The target is the SseB protein N-terminal domain-containing protein from Streptomyces.

Target sequence: MRREFTALLGEFRRTAVLLPLSDDGLPLAGDFGGVRWLYTFSDEAALARFAAARGAADQEWAYERVLGARLLDAVAPALRVPCGMAVDVASPGDELLLPPISGVVPDAVAVDAGAYGEGNEQ

Starting minibinder: PSEEELTTFIVTKPDGTEVELTAKGFREYVEELVKKGDKDKYVLRVIDPDGRKVKLLFFASLKSADIIFAAVFGGLLN

All structures and binding effects here are computed predictions, not experimental measurements.

## Trial 1: L57K

Binder L57, on strand 4, rests against target F5, L8 and L98 and forms a backbone hydrogen bond with target L97. Here L57K sharply lowers predicted binding.

The lysine only grazes target E4, L8, L96 and L97, and binder K55 loses its backbone bonds to target E95 and L97. A charge probably cannot settle into this hydrophobic patch, which loosens the neighboring strand pairing. The starting design remains the parent sequence, the best so far and the base for further edits.

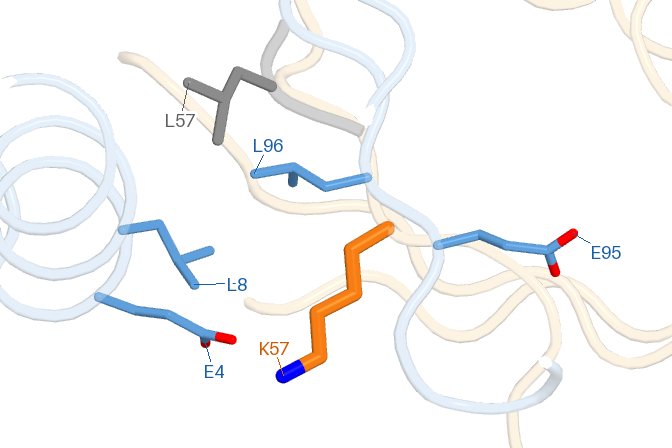
L57K, with the old binder laid onto the new pose: old side chain gray, new one orange, and target E4, L8, E95 and L96 blue. Here and below, any dashes link polar atoms that lie close in one sampled model; some don't hold up in repeat predictions, and the text doesn't count them.

## Trial 2: Y42L and G74W

Binder Y42, on strand 3, brushes target F5, while G74, on helix 2, brushes target F32. When Y42L and G74W enter the parent sequence, modelled binding is greatly weakened.

L42 stays peripheral and W74 leans on target F32, but binder V54 loses target L97 and binder I67 loses target V111. The bulky tryptophan may shift the binder, though neither edit is tested alone. Both are dropped.

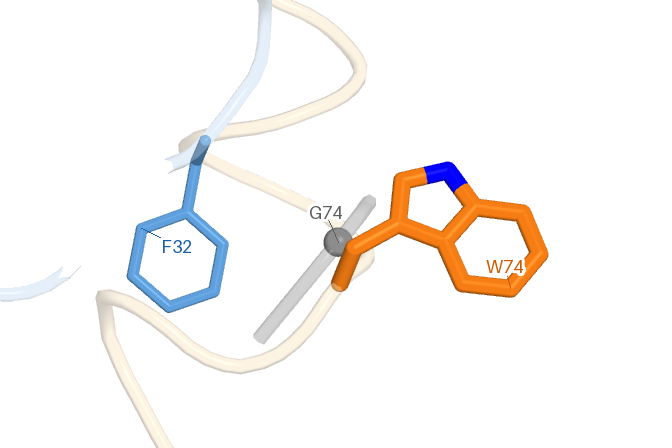
G74W beside target F32.

## Trial 3: L62Y

Binder L62, on helix 2, has no consistent contact with the target. Adding L62Y is expected to make binding no different. The tyrosine finds no partner either, so its ring apparently adds nothing to the interface. Leucine stays.

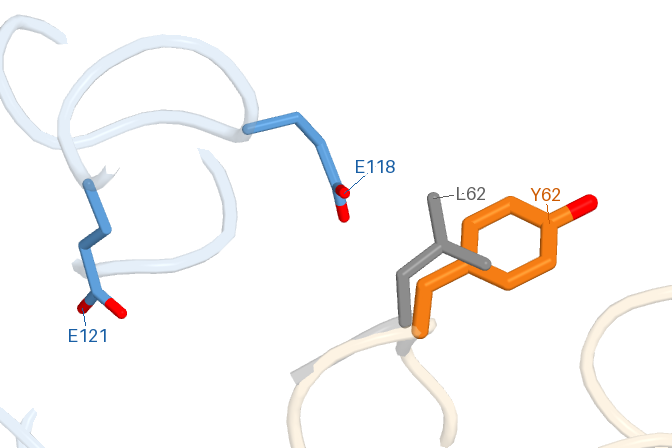
L62Y with target E118 and E121.

## Trial 4: L62V

L62V puts a smaller, branched side chain at the same unengaged binder position. Its predicted effect on binding is neutral. Valine only skims target N120, suggesting that size matters little here. The parent sequence is unchanged.

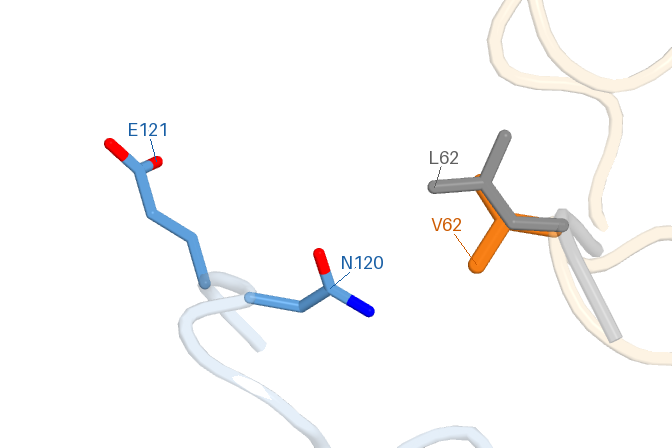
L62V with target N120 and E121.

## Trial 5: R45P

Binder R45, on strand 3, forms a salt bridge with target E4. A quick look at R45P: it seems to hurt binding in the model.

Proline makes no lasting target contact. Binder K55 picks up target E4, but the bridge from binder R52 to target E95 disappears, as does the contact of binder L57 with target L8. Proline lacks a backbone NH and suits strands poorly, so it may distort the sheet. The edit is dropped.

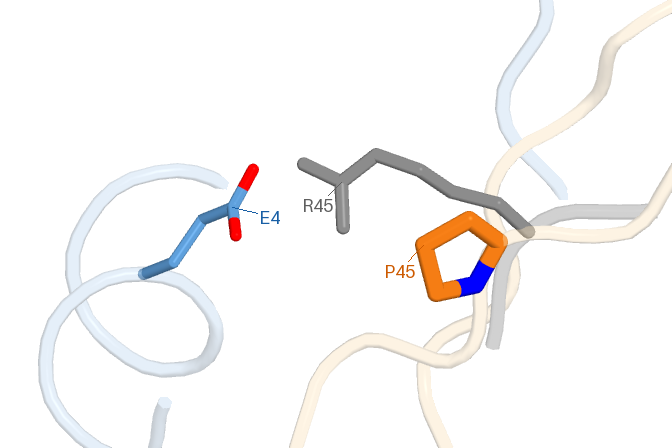
R45P near target E4.

## Trial 6: R45K

R45K replaces the same binder arginine, the partner of target E4, with a shorter positive residue. With this edit, binding holds steady, per the model.

K45 does not keep the bridge, and binder K55 again takes it up. Since both substitutions give up this contact, the proline penalty more likely comes from the backbone. R45 stays.

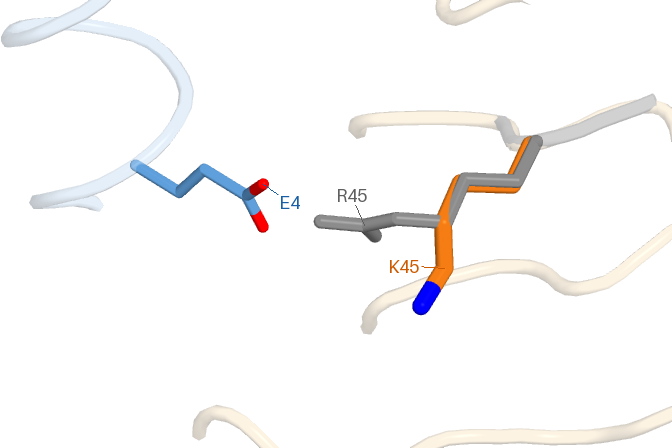
R45K near target E4.

## Trial 7: K55T and A71E

Binder K55, on strand 4, pairs through its backbone with target E95 and L97, and A71, on helix 2, sits against target W37. Here K55T and A71E together lower predicted binding substantially.

T55 keeps the pairing and touches target L96, while E71 hydrogen bonds to target W37 and reaches target L97. However, hydrogen bonds from binder K63 to target Y116 and binder L76 to target Y39 are lost. Placing a carboxylate among hydrophobic residues plausibly costs more than the new bond repays, but the threonine could contribute too. Neither is kept.

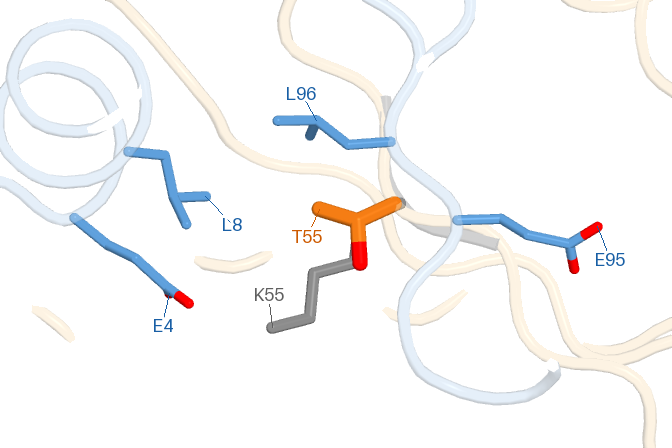
K55T with target E4, L8, E95 and L96.

## Trial 8: S64V

Binder S64, on helix 2, has no stable target partner. When S64V is introduced, predicted binding improves.

Valine now nestles against target I101. Replacing a small polar group with a nonpolar branch probably extends the hydrophobic interface onto this target loop. S64V joins the parent sequence.

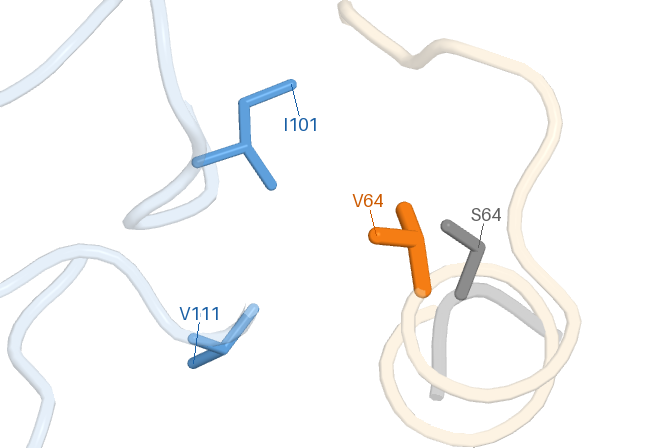
S64V with target I101 and V111.

## Trial 9: D15I

Binder D15 lies in a loop away from the target. Adding D15I should leave binding no different, by the prediction. Isoleucine is also out of reach, and a new contact elsewhere, between binder L57 and target L9, brings no evident benefit. D15 stays.

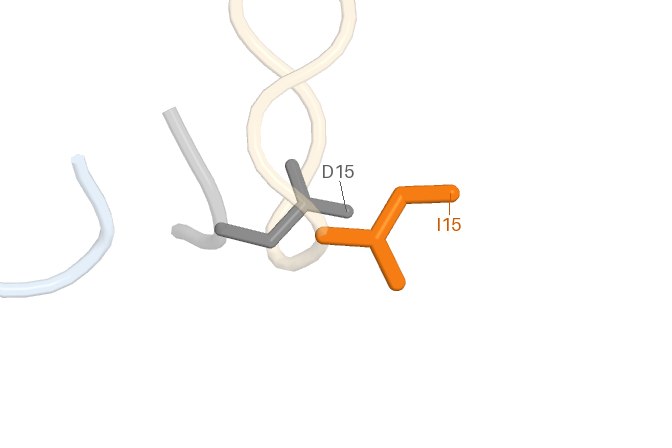
D15I, with no target residue close enough to draw.

## Trial 10: L56I

Binder L56, on strand 4, lies against target L97. The computed effect of L56I on binding is favorable.

Isoleucine keeps that contact and adds target P99. Its branching seems to fit this surface better, and beta-branched residues generally suit strands. L56I is carried forward alongside S64V.

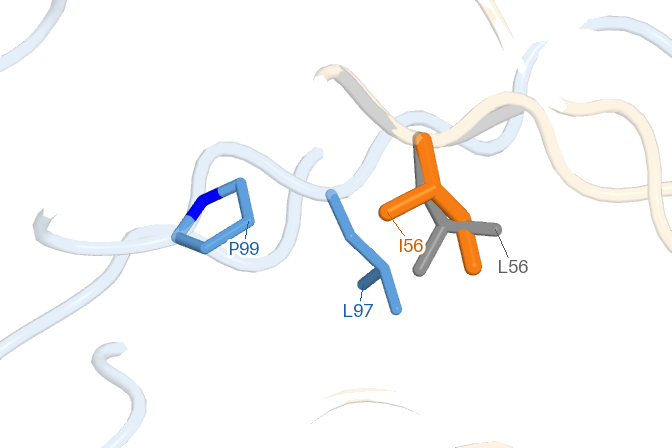
L56I with target L97 and P99.

## Trial 11: Y42E

Binder Y42 makes only glancing contact with target F5. A quick look at Y42E: it seems binding-neutral in the model.

Glutamate grazes target M1 and F5, while binder L57 adds contacts with target L9 and L96. Position 42 appears peripheral enough to accept a charge. The edit is not retained.

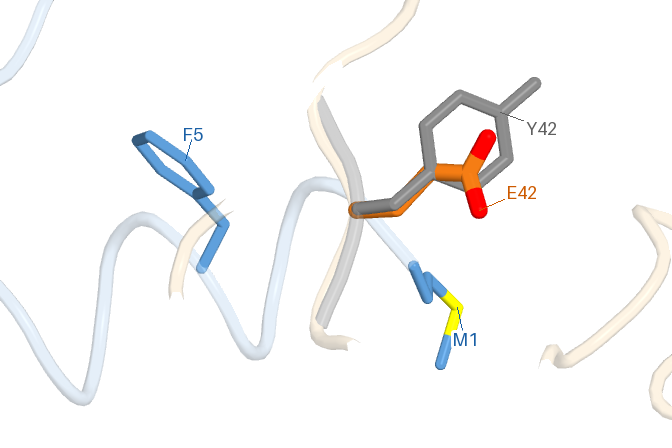
Y42E with target M1 and F5.

## Trial 12: I56Y and V64M

Binder I56 touches target L97 and P99, and binder V64 touches target I101. With I56Y and V64M in place, binding drops, per the model.

Y56 keeps only target L97, and M64 trades target I101 for P99. Binder V54, A71 and L76 also lose contact with target L97, W37 and A86, respectively. The larger side chains may hold the surfaces apart, although their effects cannot be separated. I56 and V64 stay.

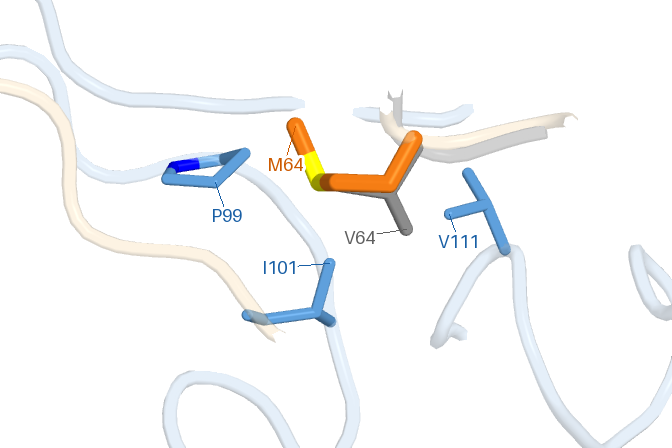
V64M with target P99, I101 and V111.

## Trial 13: T12H and L76E

Binder T12, on strand 1, skims target E4. Binder L76, in the C-terminal loop, sits among target F32, W37, Y39, A86 and L97, its backbone bonded to target Y39 and R54. Here T12H and L76E lower predicted binding.

H12 remains marginal, while E76 keeps only target F32 and the bond to target R54. Binder N78 loses its own bond to that arginine. Vacating the largely aromatic pocket is the likeliest cause, though L76E is not tested alone. Both edits are dropped.

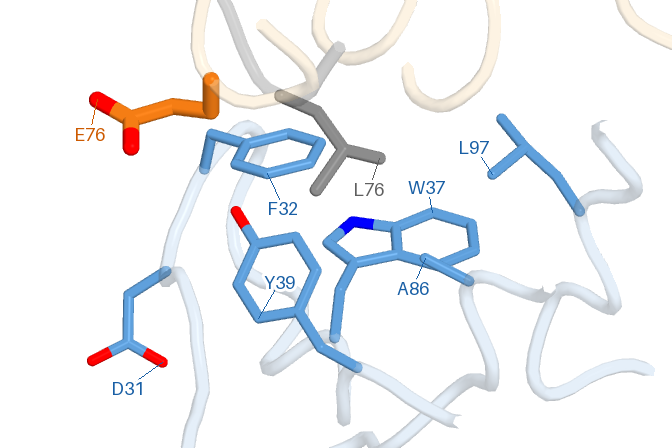
L76E with target D31, F32, W37, Y39, A86 and L97.

## Trial 14: K41E

Binder K41, in a loop, rests on target F5. When K41E is introduced, modelled binding is essentially unchanged. Glutamate rests on the same ring, so the contact probably relies on the side chain's carbon stem more than its charge. K41 stays.

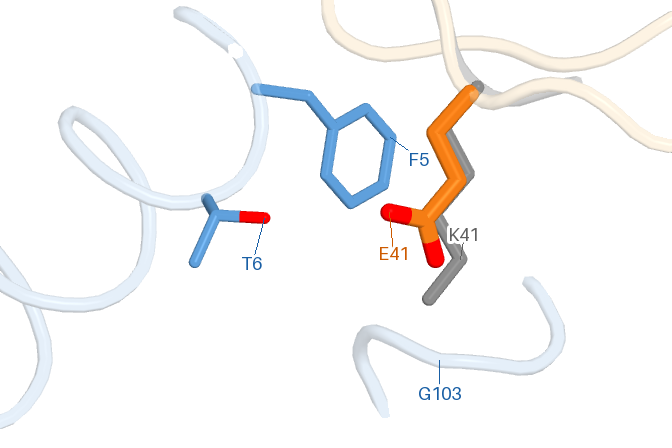
K41E with target F5, T6 and G103.

## Trial 15: K53I and F59V

Binder K53, on strand 4, brushes target G93 and E95, and binder F59, in a loop, lies against target I101 and D112. Adding K53I and F59V is expected to make binding tighter.

I53 only grazes target E95, V59 keeps both partners, and binder K63 loses a hydrogen bond to the backbone of target V111. These contacts do not explain the gain. A steadier strand or an easier loop fit is possible, but neither edit can be credited alone. Both join the parent sequence.

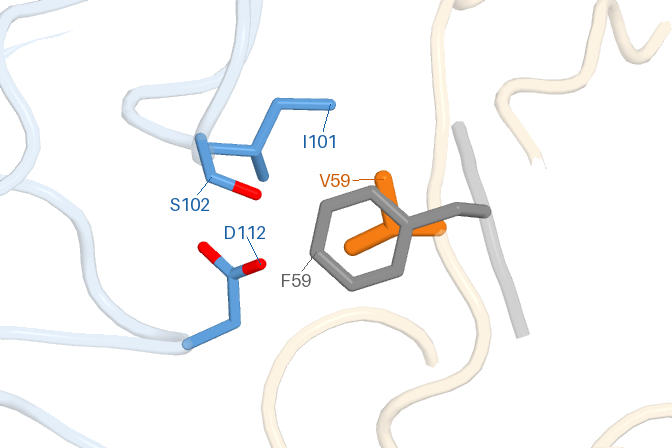
F59V with target I101, S102 and D112.

## Trial 16: L62N

In the current parent sequence, binder L62 just reaches target E118. The predicted effect of L62N on binding is neutral. Asparagine hydrogen bonds to the backbone of target Q122, but a bond to a probably mobile chain end may be worth little. L62 stays.

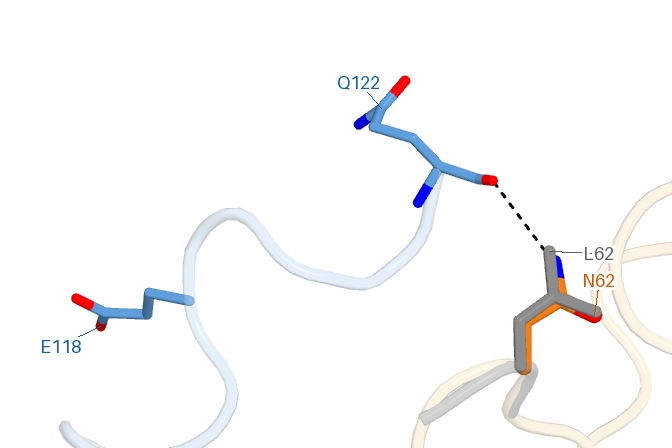
L62N with target E118 and Q122.

## Trial 17: V59A

Binder V59 contacts target I101 and D112. A quick look at V59A: it seems neutral for modelled binding. Alanine scarcely reaches either residue, suggesting that bulk here contributes little. Valine is retained.

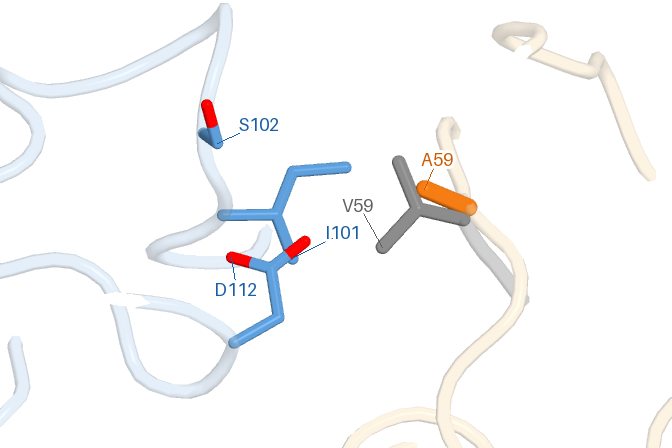
V59A with target I101, S102 and D112.

## Trial 18: R45K

Binder R45 still bridges to target E4 in the updated parent sequence. With R45K, binding holds steady, per the model. Lysine again loses the bridge, this time without a replacement appearing, which suggests that it is dispensable. R45 stays.

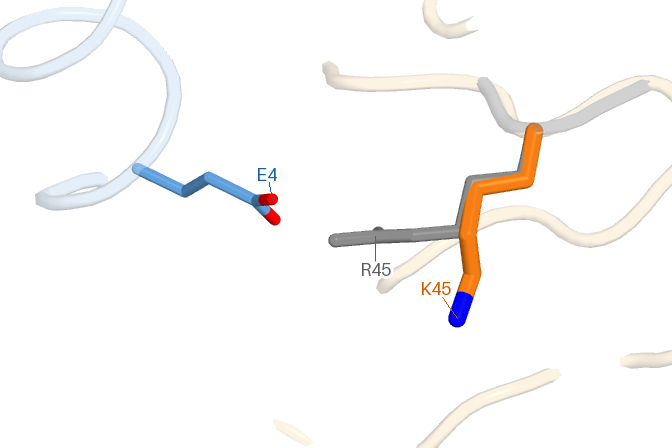
R45K beside target E4.

## Trial 19: T12V

Binder T12 sits at the edge of the interface, brushing target E4. Here T12V keeps predicted binding steady. Valine makes the same faint contact, so the threonine hydroxyl appears unimportant. The edit is not carried forward.

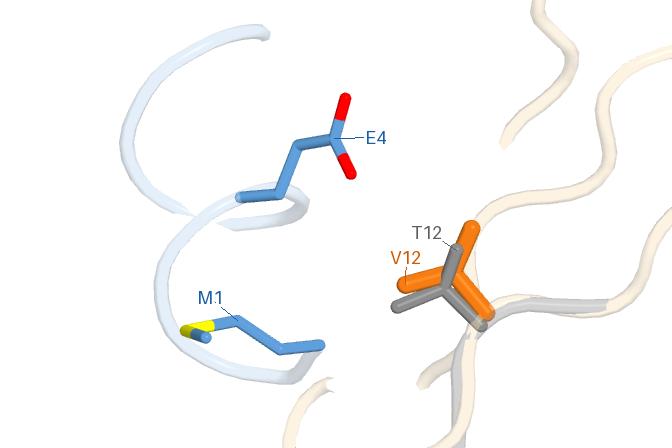
T12V with target M1 and E4.

## The best design and what the target wants

The best design carries K53I, L56I, F59V and S64V. It is predicted to bind far better than the starting design, with a confidently modelled interface.

Final sequence: PSEEELTTFIVTKPDGTEVELTAKGFREYVEELVKKGDKDKYVLRVIDPDGRIVKILFVASLKVADIIFAAVFGGLLN

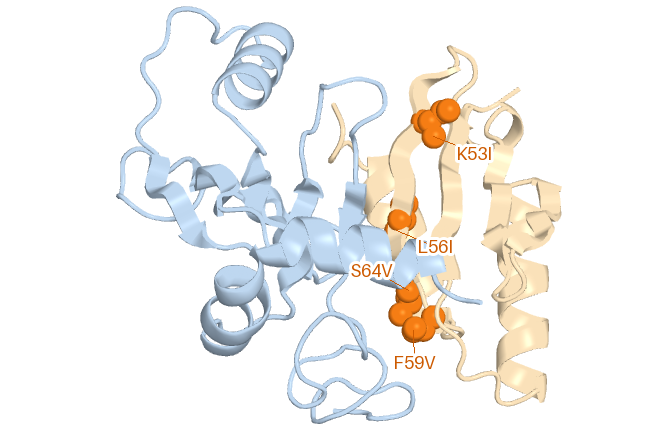
The whole final complex, with the target pale blue, the binder pale orange and side chains that differ from the start as orange spheres.

The predictions favor a binder whose strand 4 pairs, through the backbone at 55 and 57, with target E95 and L97, with hydrophobic side chains on both faces. On one face, binder L57 and V43 cover target F5 and L8. On the other, isoleucine at 56 spans target L97 and P99.

They also favor compact nonpolar residues along binder helix 2: V64 against target I101, I67 against target V35 and V111, and A71 against target W37. Beyond the helix, binder L76 fills the pocket around target F32, W37 and Y39. The roles of binder V43 and I67 rest on modelled contacts alone, and I53 and V59 are supported only as a pair.

The predictions disfavor lysine at binder position 57 and proline at 45. On the less direct evidence of paired edits, they also argue against glutamate at 71 or 76 and extra bulk at 56, 64 or 74. Binder positions 12, 15, 41, 42 and 62 tolerate the single edits tried, and polar contacts at the rim appear to matter less than a close hydrophobic fit around an intact strand pairing.